Substitutions in an antibody Fv directed at a bacterial enzyme

An aspartate near the start of a helix, ringed by antibody side chains, was the most distinctive residue of this site. It belonged to the target, a bacterial enzyme of the catechol 2,3-dioxygenase-like lactoylglutathione lyase family. All structures and effects on binding described here were computed predictions, and none was measured.

Target sequence: MPLDHIVTFLLTQNPDAATRFYRDMLGFTFVRDDGFALVFDLHGTPLRIGKVPSHTPAQNTVLGWEVSDMKAVVAELSAKGVAFERYPNMGQDEQGICTFPTGDKVAWFKDPDGNVLSLSQHAAV

Starting Fv: VH: EVQLQQSGAELVKPGASVKLSCTASGFDITTYDMHWVKQRPEQGLEWIGRIWTYNGWTRYDPKFQGKATITADTSSNSAYLQVSSLTSEDTAVYYCARVDYSDYDDYYWGQGTSVTVSS VL: DIQMTQTTSSLSASLGDRVTISCRASQDIKKFLNWYQQKPDGTVKLLIYYTSLLQSGVPSRFSGSGSGTDYSLTISNLEQEDVATYFCQQEQSDVRTFGGGTKLEIK

Co-folded model of the target and the binder:
């Protein structure tokens, strides 16, 4: 079964802001606009963001990244203007970082369309 | 060479409609979003709306809903703006613009079309 | 939709001056704010995108700042070629809106 490579998908109703976010704030390479979608390279994984006139985002995380230094990445993104989401009863610190008993860390943020994104740091082995 | 060539100046009567054209050369409009912007004399810019030329979907500023209609014809590589029920408030220069997300300068503007609404 | 207000419609300054043009949004636009320059001949040029990032070919005497609802464009060391009308524009919403513009003149 030749399912060779994963492709990730999102929707945007605001391609201008989406491009500013993924290219300029997150630093991913813009590959092309093919008329239907904005295409980005996420360090070897394609992201296709379909352009639509209206989009209602899901409430769940739809794309996430593993990071080696959660505090540093959250601080850098916050300095660029990313607001990390705060949820009731999640035990988040002042940066919005949730630390589980295992030592694993998670933080959530949104892109301009309200798509929920996350950062995860797994506890050291 | 990328160019957006807009149709010539229009002198029209109140209550009429006008349809303005914007023809692309040097690129295929089906791979770009096309926008229209209005500028009344001695006034600022007003975004009218956009068309996703690939599928014909449109989005308008609510102020222009029912007043403006944006269309595209891929066979002629052209976008159009129709403005209906003309009044003196519609006297303006109308610009088409291409959006290109691969460049920091996201907009490439046509030369503008002057519309004068006069009795 | 999001309204953009430039309360100063006209500004006069001397060559070499530092001028600041203000722009206020009706709600938080999360730094999705651009600045455009329209020359007297009608040509429009993007100067600054995402609040503070200079477009290619724009002189470093132009700078932008702000957050939330309040943004500004600063022109240092004013030159004759800077005579233009300056517009802010938000793109936080899929309905783009421009400020009313600030006309800059040399006295």
């Amino acid at each position: 079964m030749p399912l060779d490579h994963i492709v990730t998908f999102l929707l945007t109703q605001n391609p201008d802001a989406a491009t500013r976010f993924y290219r300029d704030m997150l630093g991913f390479t813009f590959v092309r606009d093919d008329g239907f979608a904005l295409v980005f390279d996420l360090h070897g994984t394609p992201l296709r963001i379909g352009k639509v006139p209206s989009h209602t985002p899901a409430q769940n995380t739809v794309l996430g990244w593993e990071v080696s230094d959660m505090k540093a990445v959250v601080a850098e993104l916050s300095a660029k203007g990313v607001a990390f989401e705060r949820y009731p009863n999640m035990g988040q610190d002042e940066q919005g970082i949730c630390t589980f008993p295992t030592g694993d860390k998670v933080a959530w943020f949104k892109d301009p369309d309200g798509n929920v994104l996350s950062l995860s740091q797994h506890a050291a082995v | 060479e990328v160019q957006l060539q807009q149709s010539g100046a229009e002198l029209v009567k109140p209550g009429a409609s006008v349809k303005l054209s914007c023809t692309a050369s040097g690129f295929d409009i089906t791979t770009y979003d096309m926008h229209w912007v209005k500028q009344r004399p001695e006034q600022g810019l007003e975004w009218i709306g956009r068309i996703w030329t690939y599928n014909g979907w449109t989005r308008y500023d609510p102020k222009f809903q029912g007043k403006a209609t944006i269309t595209a014809d891929t066979s002629s590589n052209s976008a159009y703006l129709q403005v209906s029920s003309l009044t003196s408030e519609d006297t303006a220069v109308y610009y088409c613009a291409r959006v290109d997300y691969s460049d920091y300068d996201d907009y490439y503007w046509g030369q503008g079309t002057s519309v004068t609404v006069s009795s | 939709d999001i309204q953009m207000t430039q309360t100063t419609s006209s500004l006069s300054a001397s060559l070499g001056d530092r001028v600041t043009i203000s722009c206020r949004a009706s709600q938080d636009i999360k730094k999705f704010l651009n600045w455009y320059q329209q020359k007297p001949d009608g040509t429009v040029k993007l100067l600054i995108y995402y609040t503070s990032l200079l477009q290619s070919g724009v002189p470093s005497r132009f700078s932008g700042s702000g957050s939330g609802t309040d943004y500004s464009l600063t022109i240092s060391n004013l030159e004759q070629e800077d005579v233009a009308t300056y517009f802010c524009q938000q793109e936080q919403s899929d309905v783009r809106t421009f400020g009313g513009g600030t006309k800059l003149e040399i006295k």

Antibody residues are marked HC (heavy chain) or LC (light chain) and numbered sequentially along each chain. The aspartate, target D16, shared its helix with target P15, A17 and R20, and the site extended onto neighboring strands and loops. Each trial was compared with the parent sequence, meaning the best design up to that point.

Trial 1. HC R50->N replaced a CDR-H2 arginine that formed a salt bridge with target D16. Predicted binding was reduced, and the parent sequence was kept. The variant could not be placed on the target with confidence. Asparagine is short and neutral, so it probably could not stand in for the arginine's reach and charge.

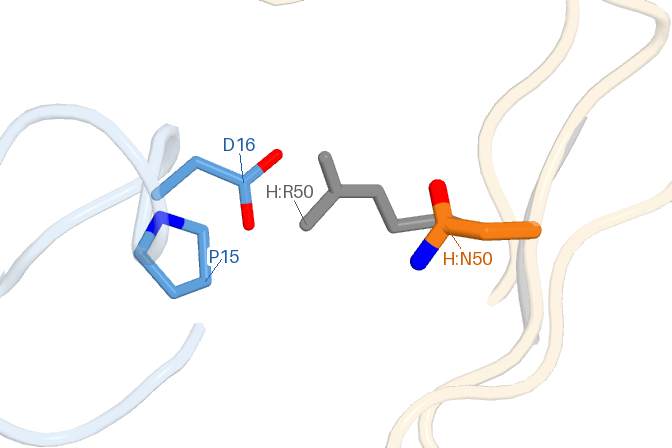
HC R50->N overlaid on the parent pose near target P15 and D16, with the old side chain gray, the new one orange and target residues blue. Dashes in these pictures mark polar contacts in a single prediction; the description keeps to bonds found in a majority of the models.

Trial 2. HC N55->L changed a CDR-H2 residue that had no consistent contact with the target. Predicted affinity was lower, and the substitution was dropped. No reliable pose emerged, and with no asparagine contact to lose, the contacts offered no explanation.

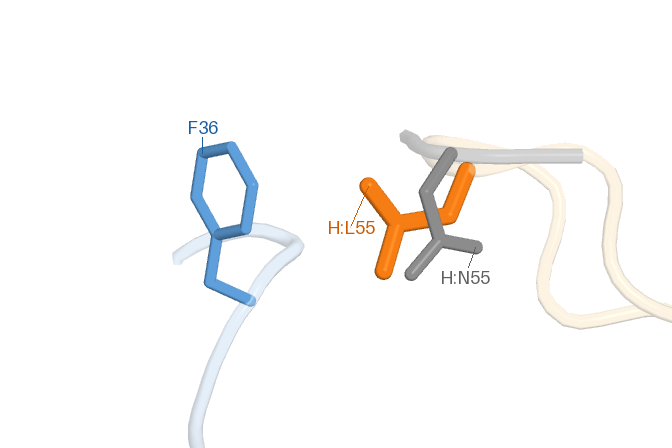
HC N55->L beside target F36.

Trial 3. HC I29->L exchanged isomeric side chains at a CDR-H1 position clear of the target. Predicted binding was essentially unchanged, so the parent sequence stood. Leucine also stayed out of contact, as might be expected of a conservative change away from the interface.

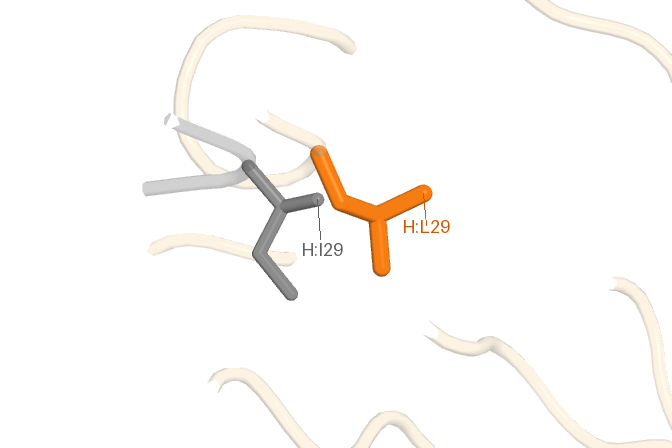
HC I29->L, with no target residue near enough to draw.

Trial 4. HC Y54->K replaced a CDR-H2 tyrosine that lay against target G35 and F36. The variant was predicted to bind more tightly and became the parent sequence. Lysine rested on the same loop residues, while LC E91 lost its packing against target R20. A positive charge may have suited the vicinity of target D33 and D34, although no new salt bridge appeared to support that inference.

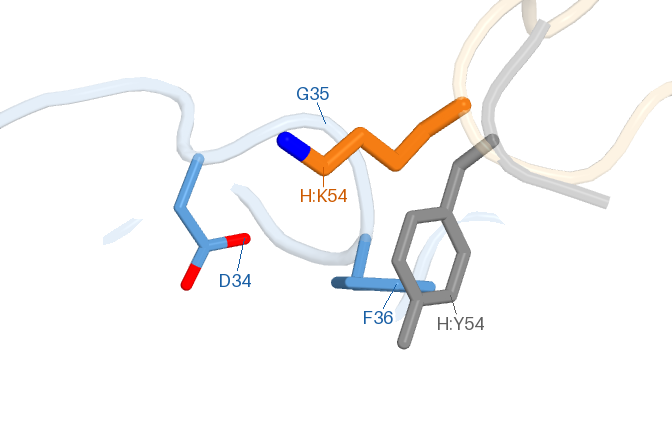
HC Y54->K beside target D34, G35 and F36.

Trial 5. HC N55->L was tried again, now next to HC K54, where the asparagine still lacked a steady contact. Predicted affinity stayed about level, and asparagine was retained. Leucine packed against target F36 and HC K54 hydrogen-bonded to the backbone of target D34, but HC W52 lost touch with target V52. These changes may have offset one another. The contrast with trial 2 suggested that a substitution's effect could depend on its neighbors.

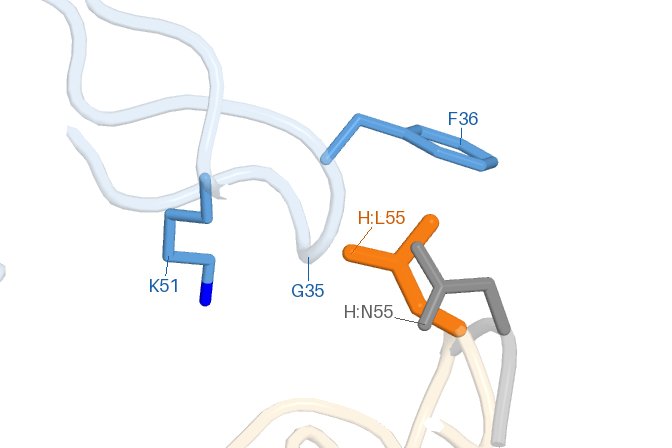
HC N55->L near target G35, F36 and K51.

Trial 6. LC Y50->F removed the hydroxyl from a CDR-L2 tyrosine that packed against target R20 and M25 and hydrogen-bonded to the backbone of target K80. Predicted binding was improved, and the substitution was carried forward. Phenylalanine kept the packing without the hydrogen bond. A polar group must shed water to enter an interface, and this hydroxyl's bond may not have repaid that cost.

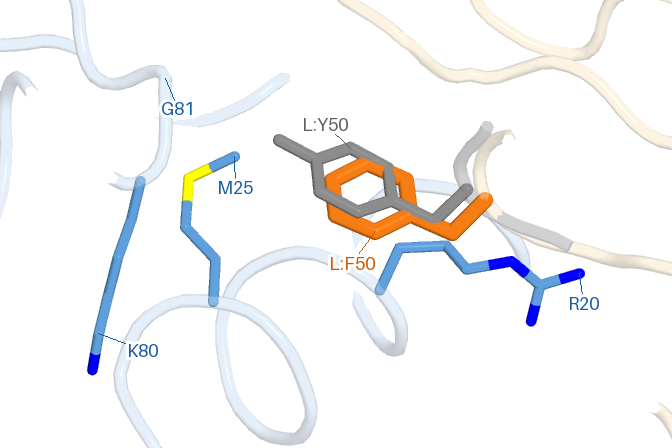
LC Y50->F among target R20, M25, K80 and G81.

Trial 7. HC S102->P altered a CDR-H3 serine that rested on target F30. The result was a predicted loss, and serine stayed. Proline still touched target F30 and made a backbone hydrogen bond to target R23, but HC Y101 lost its own bond to that arginine. Proline restricts the backbone, and it may have shifted the neighboring tyrosine, which was in extensive contact with the target.

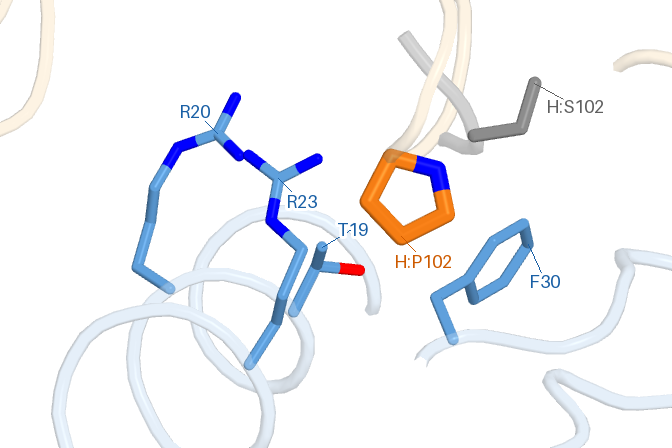
HC S102->P near target T19, R20, R23 and F30.

Trial 8. HC T53->V swapped a hydroxyl for a methyl group at a CDR-H2 position with no regular target contact. Predicted affinity hardly moved, and the parent sequence was kept. Valine, which has much the same shape as threonine, did not engage the target either.

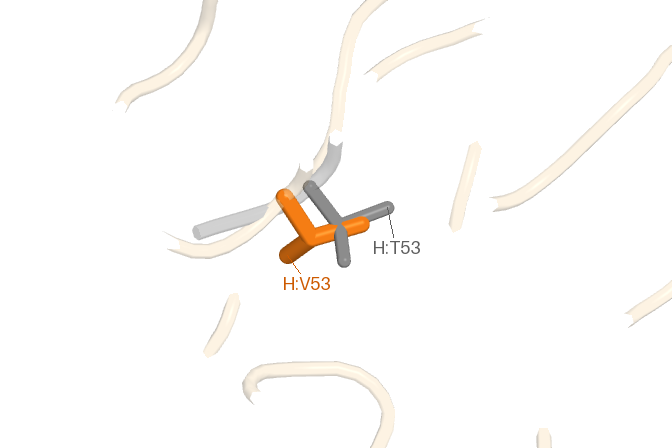
HC T53->V, with no target residue close enough to show.

Trial 9. LC F32->W enlarged a CDR-L1 ring that packed against target A17, R20 and P112. Predicted affinity decreased sharply, and the variant was set aside. Tryptophan touched target A17, F21 and P112 but no longer R20, which also lost its contact with LC F50. Around target D24, HC Y104 and LC Y49 moved into contact as LC L53 moved out, and farther away HC W52 left target V52. The larger ring probably disturbed how the Fv sat on the helix.

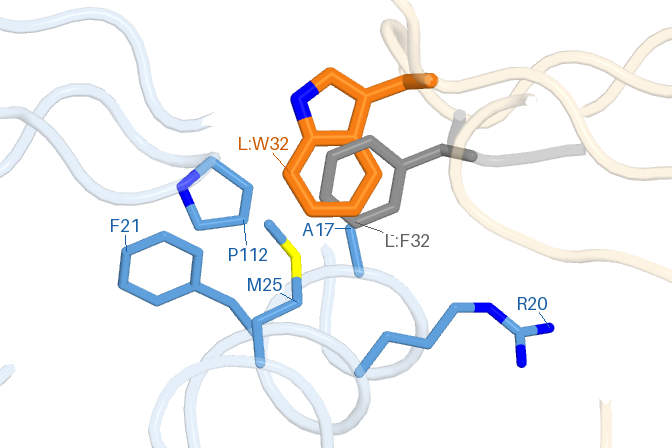
LC F32->W among target A17, R20, F21, M25 and P112.

Trial 10. HC S102->W put a large aromatic side chain in place of the serine against target F30. This design was predicted to bind much more weakly and was not kept. Tryptophan reached target V31 as well as F30, so the contacts alone did not explain the loss. Together with trial 7, the result suggested that this turn of CDR-H3 accommodated neither bulk nor a constrained backbone.

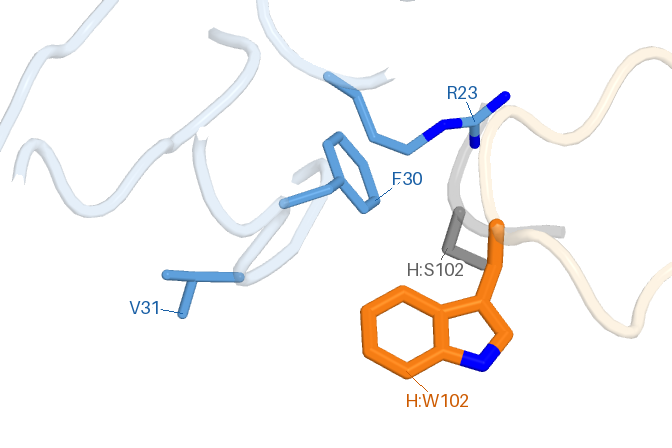
HC S102->W near target R23, F30 and V31.

Trial 11. HC Y107->F deleted a CDR-H3 hydroxyl that hydrogen-bonded to target D16. Predicted binding was about the same, and tyrosine remained. Phenylalanine made no lasting contact with the target. The hydrogen bond apparently contributed little, perhaps because the aspartate had other partners.

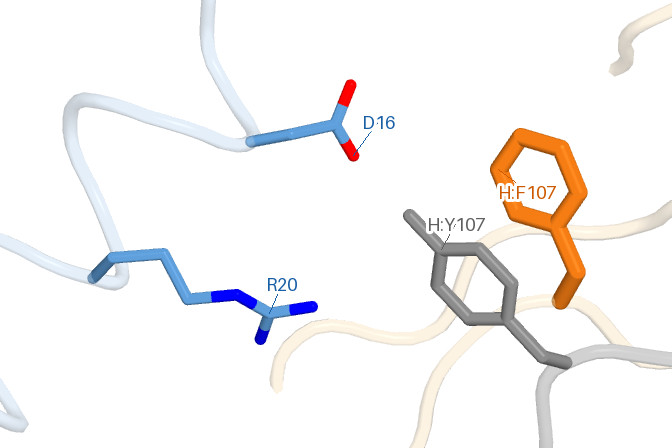
HC Y107->F near target D16 and R20.

Trial 12. LC N34->F replaced a CDR-L1 asparagine that only grazed target R20. A large predicted loss followed, and the parent sequence was retained. The model found no dependable pose for the complex. This position usually lies near the junction of the two variable domains, where a phenyl ring may have crowded the surrounding loops or the target arginine.

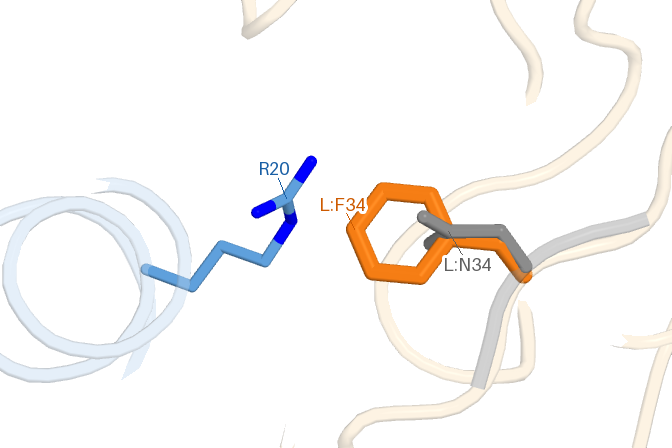
LC N34->F beside target R20.

Trial 13. LC F50->L made an aliphatic side chain of the CDR-L2 ring that lay against target R20 and M25. Predicted affinity increased, and this variant became the parent sequence. Leucine packed against the same residues, so the gain was not due to an evident new contact. The progression from tyrosine through phenylalanine to leucine suggested that a compact nonpolar group best fitted the methionine and the hydrocarbon stem of the arginine.

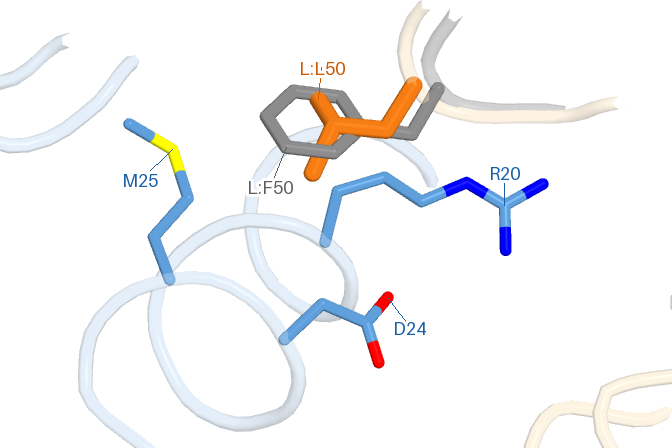
LC F50->L near target R20, D24 and M25.

Trial 14. HC W52->D replaced a CDR-H2 tryptophan that spanned target P15, K51, V52 and P53. Predicted binding was greatly reduced, and tryptophan was kept. Aspartate formed a salt bridge with target K51, but HC D33 lost its own, and HC R50 lost both its packing on target P15 and its salt bridge with target D16. New hydrogen bonds arose from HC R50 and HC N55 to the backbone of target Q13 and G35, respectively, and from LC R96 to target N14. They apparently could not make up for the broad nonpolar contact and the original charge pairs.

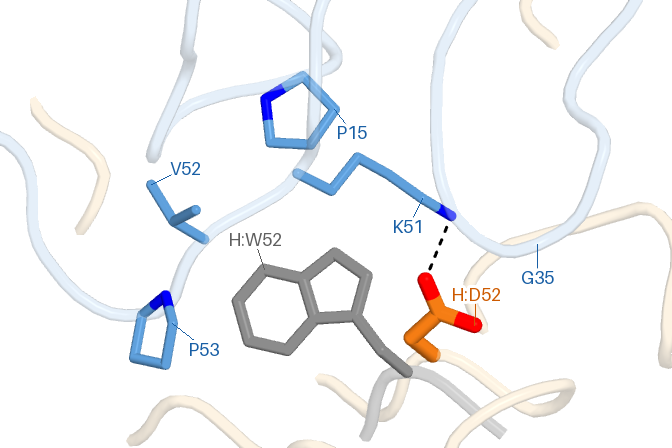
HC W52->D among target P15, G35, K51, V52 and P53.

Trial 15. HC D33->Y changed a CDR-H1 aspartate that formed a salt bridge with target K51 but also lay near the like charge of target D33. Predicted affinity was far lower, and the substitution was discarded. Tyrosine packed against target P15 and K51 without the salt bridge. HC R50 again left target P15 and D16 for the backbone of Q13, and HC W52 lost target P53, while HC Y104 and LC Y49 reached target D24. Any relief of repulsion was probably outweighed by the lost charge pairs and the displacement of neighbors.

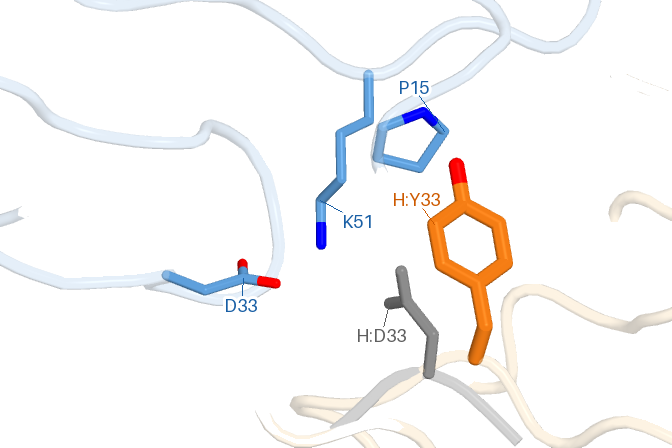
HC D33->Y near target P15, D33 and K51.

Trial 16. LC F32->S shrank the CDR-L1 side chain that packed against target A17, R20 and P112. Predicted affinity fell steeply, leaving the parent sequence in place. Serine held no steady contact with the target. Since tryptophan had also fared badly, this patch seemed to call for a nonpolar group close to phenylalanine in size.

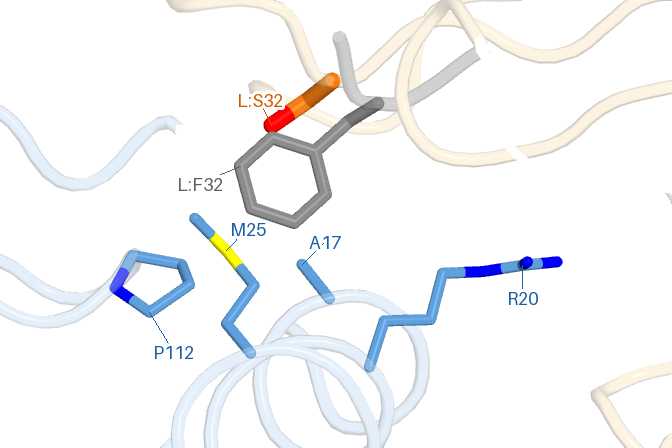
LC F32->S near target A17, R20, M25 and P112.

Trial 17. LC R96->F replaced a CDR-L3 arginine that formed a salt bridge with target D16. The outcome was a predicted gain, and the substitution was adopted. Phenylalanine packed against the aspartate, which still paired with HC R50 and hydrogen-bonded to HC Y107. A second arginine may have been redundant and costly to bury near the first, whereas a neutral ring could fill the space.

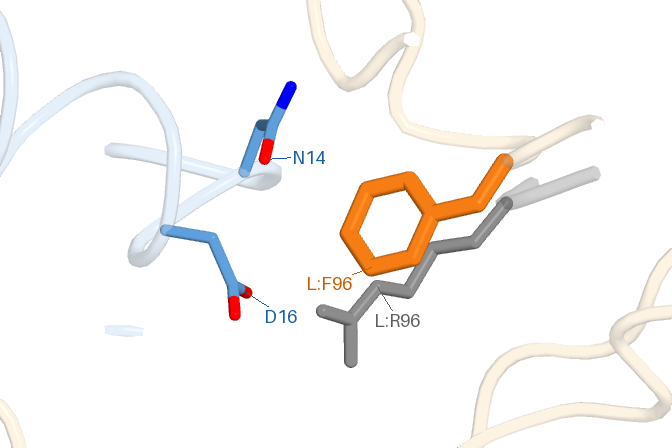
LC R96->F beside target N14 and D16.

The best design overall carried HC Y54->K + LC Y50->L + LC R96->F. Its interface was modelled with confidence, and its predicted binding was much improved over that of the starting Fv.

Final Fv: VH: EVQLQQSGAELVKPGASVKLSCTASGFDITTYDMHWVKQRPEQGLEWIGRIWTKNGWTRYDPKFQGKATITADTSSNSAYLQVSSLTSEDTAVYYCARVDYSDYDDYYWGQGTSVTVSS VL: DIQMTQTTSSLSASLGDRVTISCRASQDIKKFLNWYQQKPDGTVKLLIYLTSLLQSGVPSRFSGSGSGTDYSLTISNLEQEDVATYFCQQEQSDVFTFGGGTKLEIK

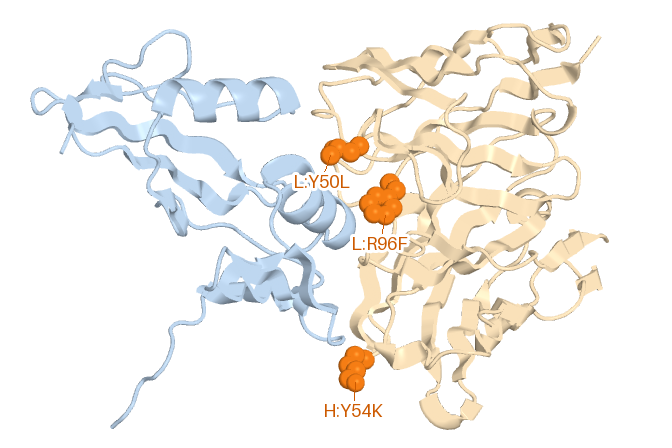
The final complex, with the target pale blue, the Fv pale orange and the side chains that differ from the start as orange spheres.

For this target, the predictions favored a few well-placed charge pairs surrounded by closely fitted nonpolar groups. The charge pairs were arginine at HC 50 with target D16, and aspartate at HC 33 with target K51. The preferred packing came from tryptophan at HC 52 across target P15 and K51 to P53, phenylalanine at LC 32 against target A17, R20 and P112, leucine at LC 50 against target R20 and M25, and phenylalanine at LC 96 against target D16. Lysine was favored over tyrosine at HC 54, by the loop bearing target G35 and F36. HC Y101, lying between the target's helix and strands, and the salt bridges from HC D106 and LC E91 to target R20 were also prominent in the final model, but went untested.

The predictions disfavored added bulk at HC 33, HC 102 and LC 34, proline at HC 102, a much larger or smaller side chain at LC 32, and trading HC W52 for a charge. They also argued against preserving every polar contact, since the hydroxyls at LC 50 and HC 107 and the charge at LC 96 could each be removed without a predicted loss.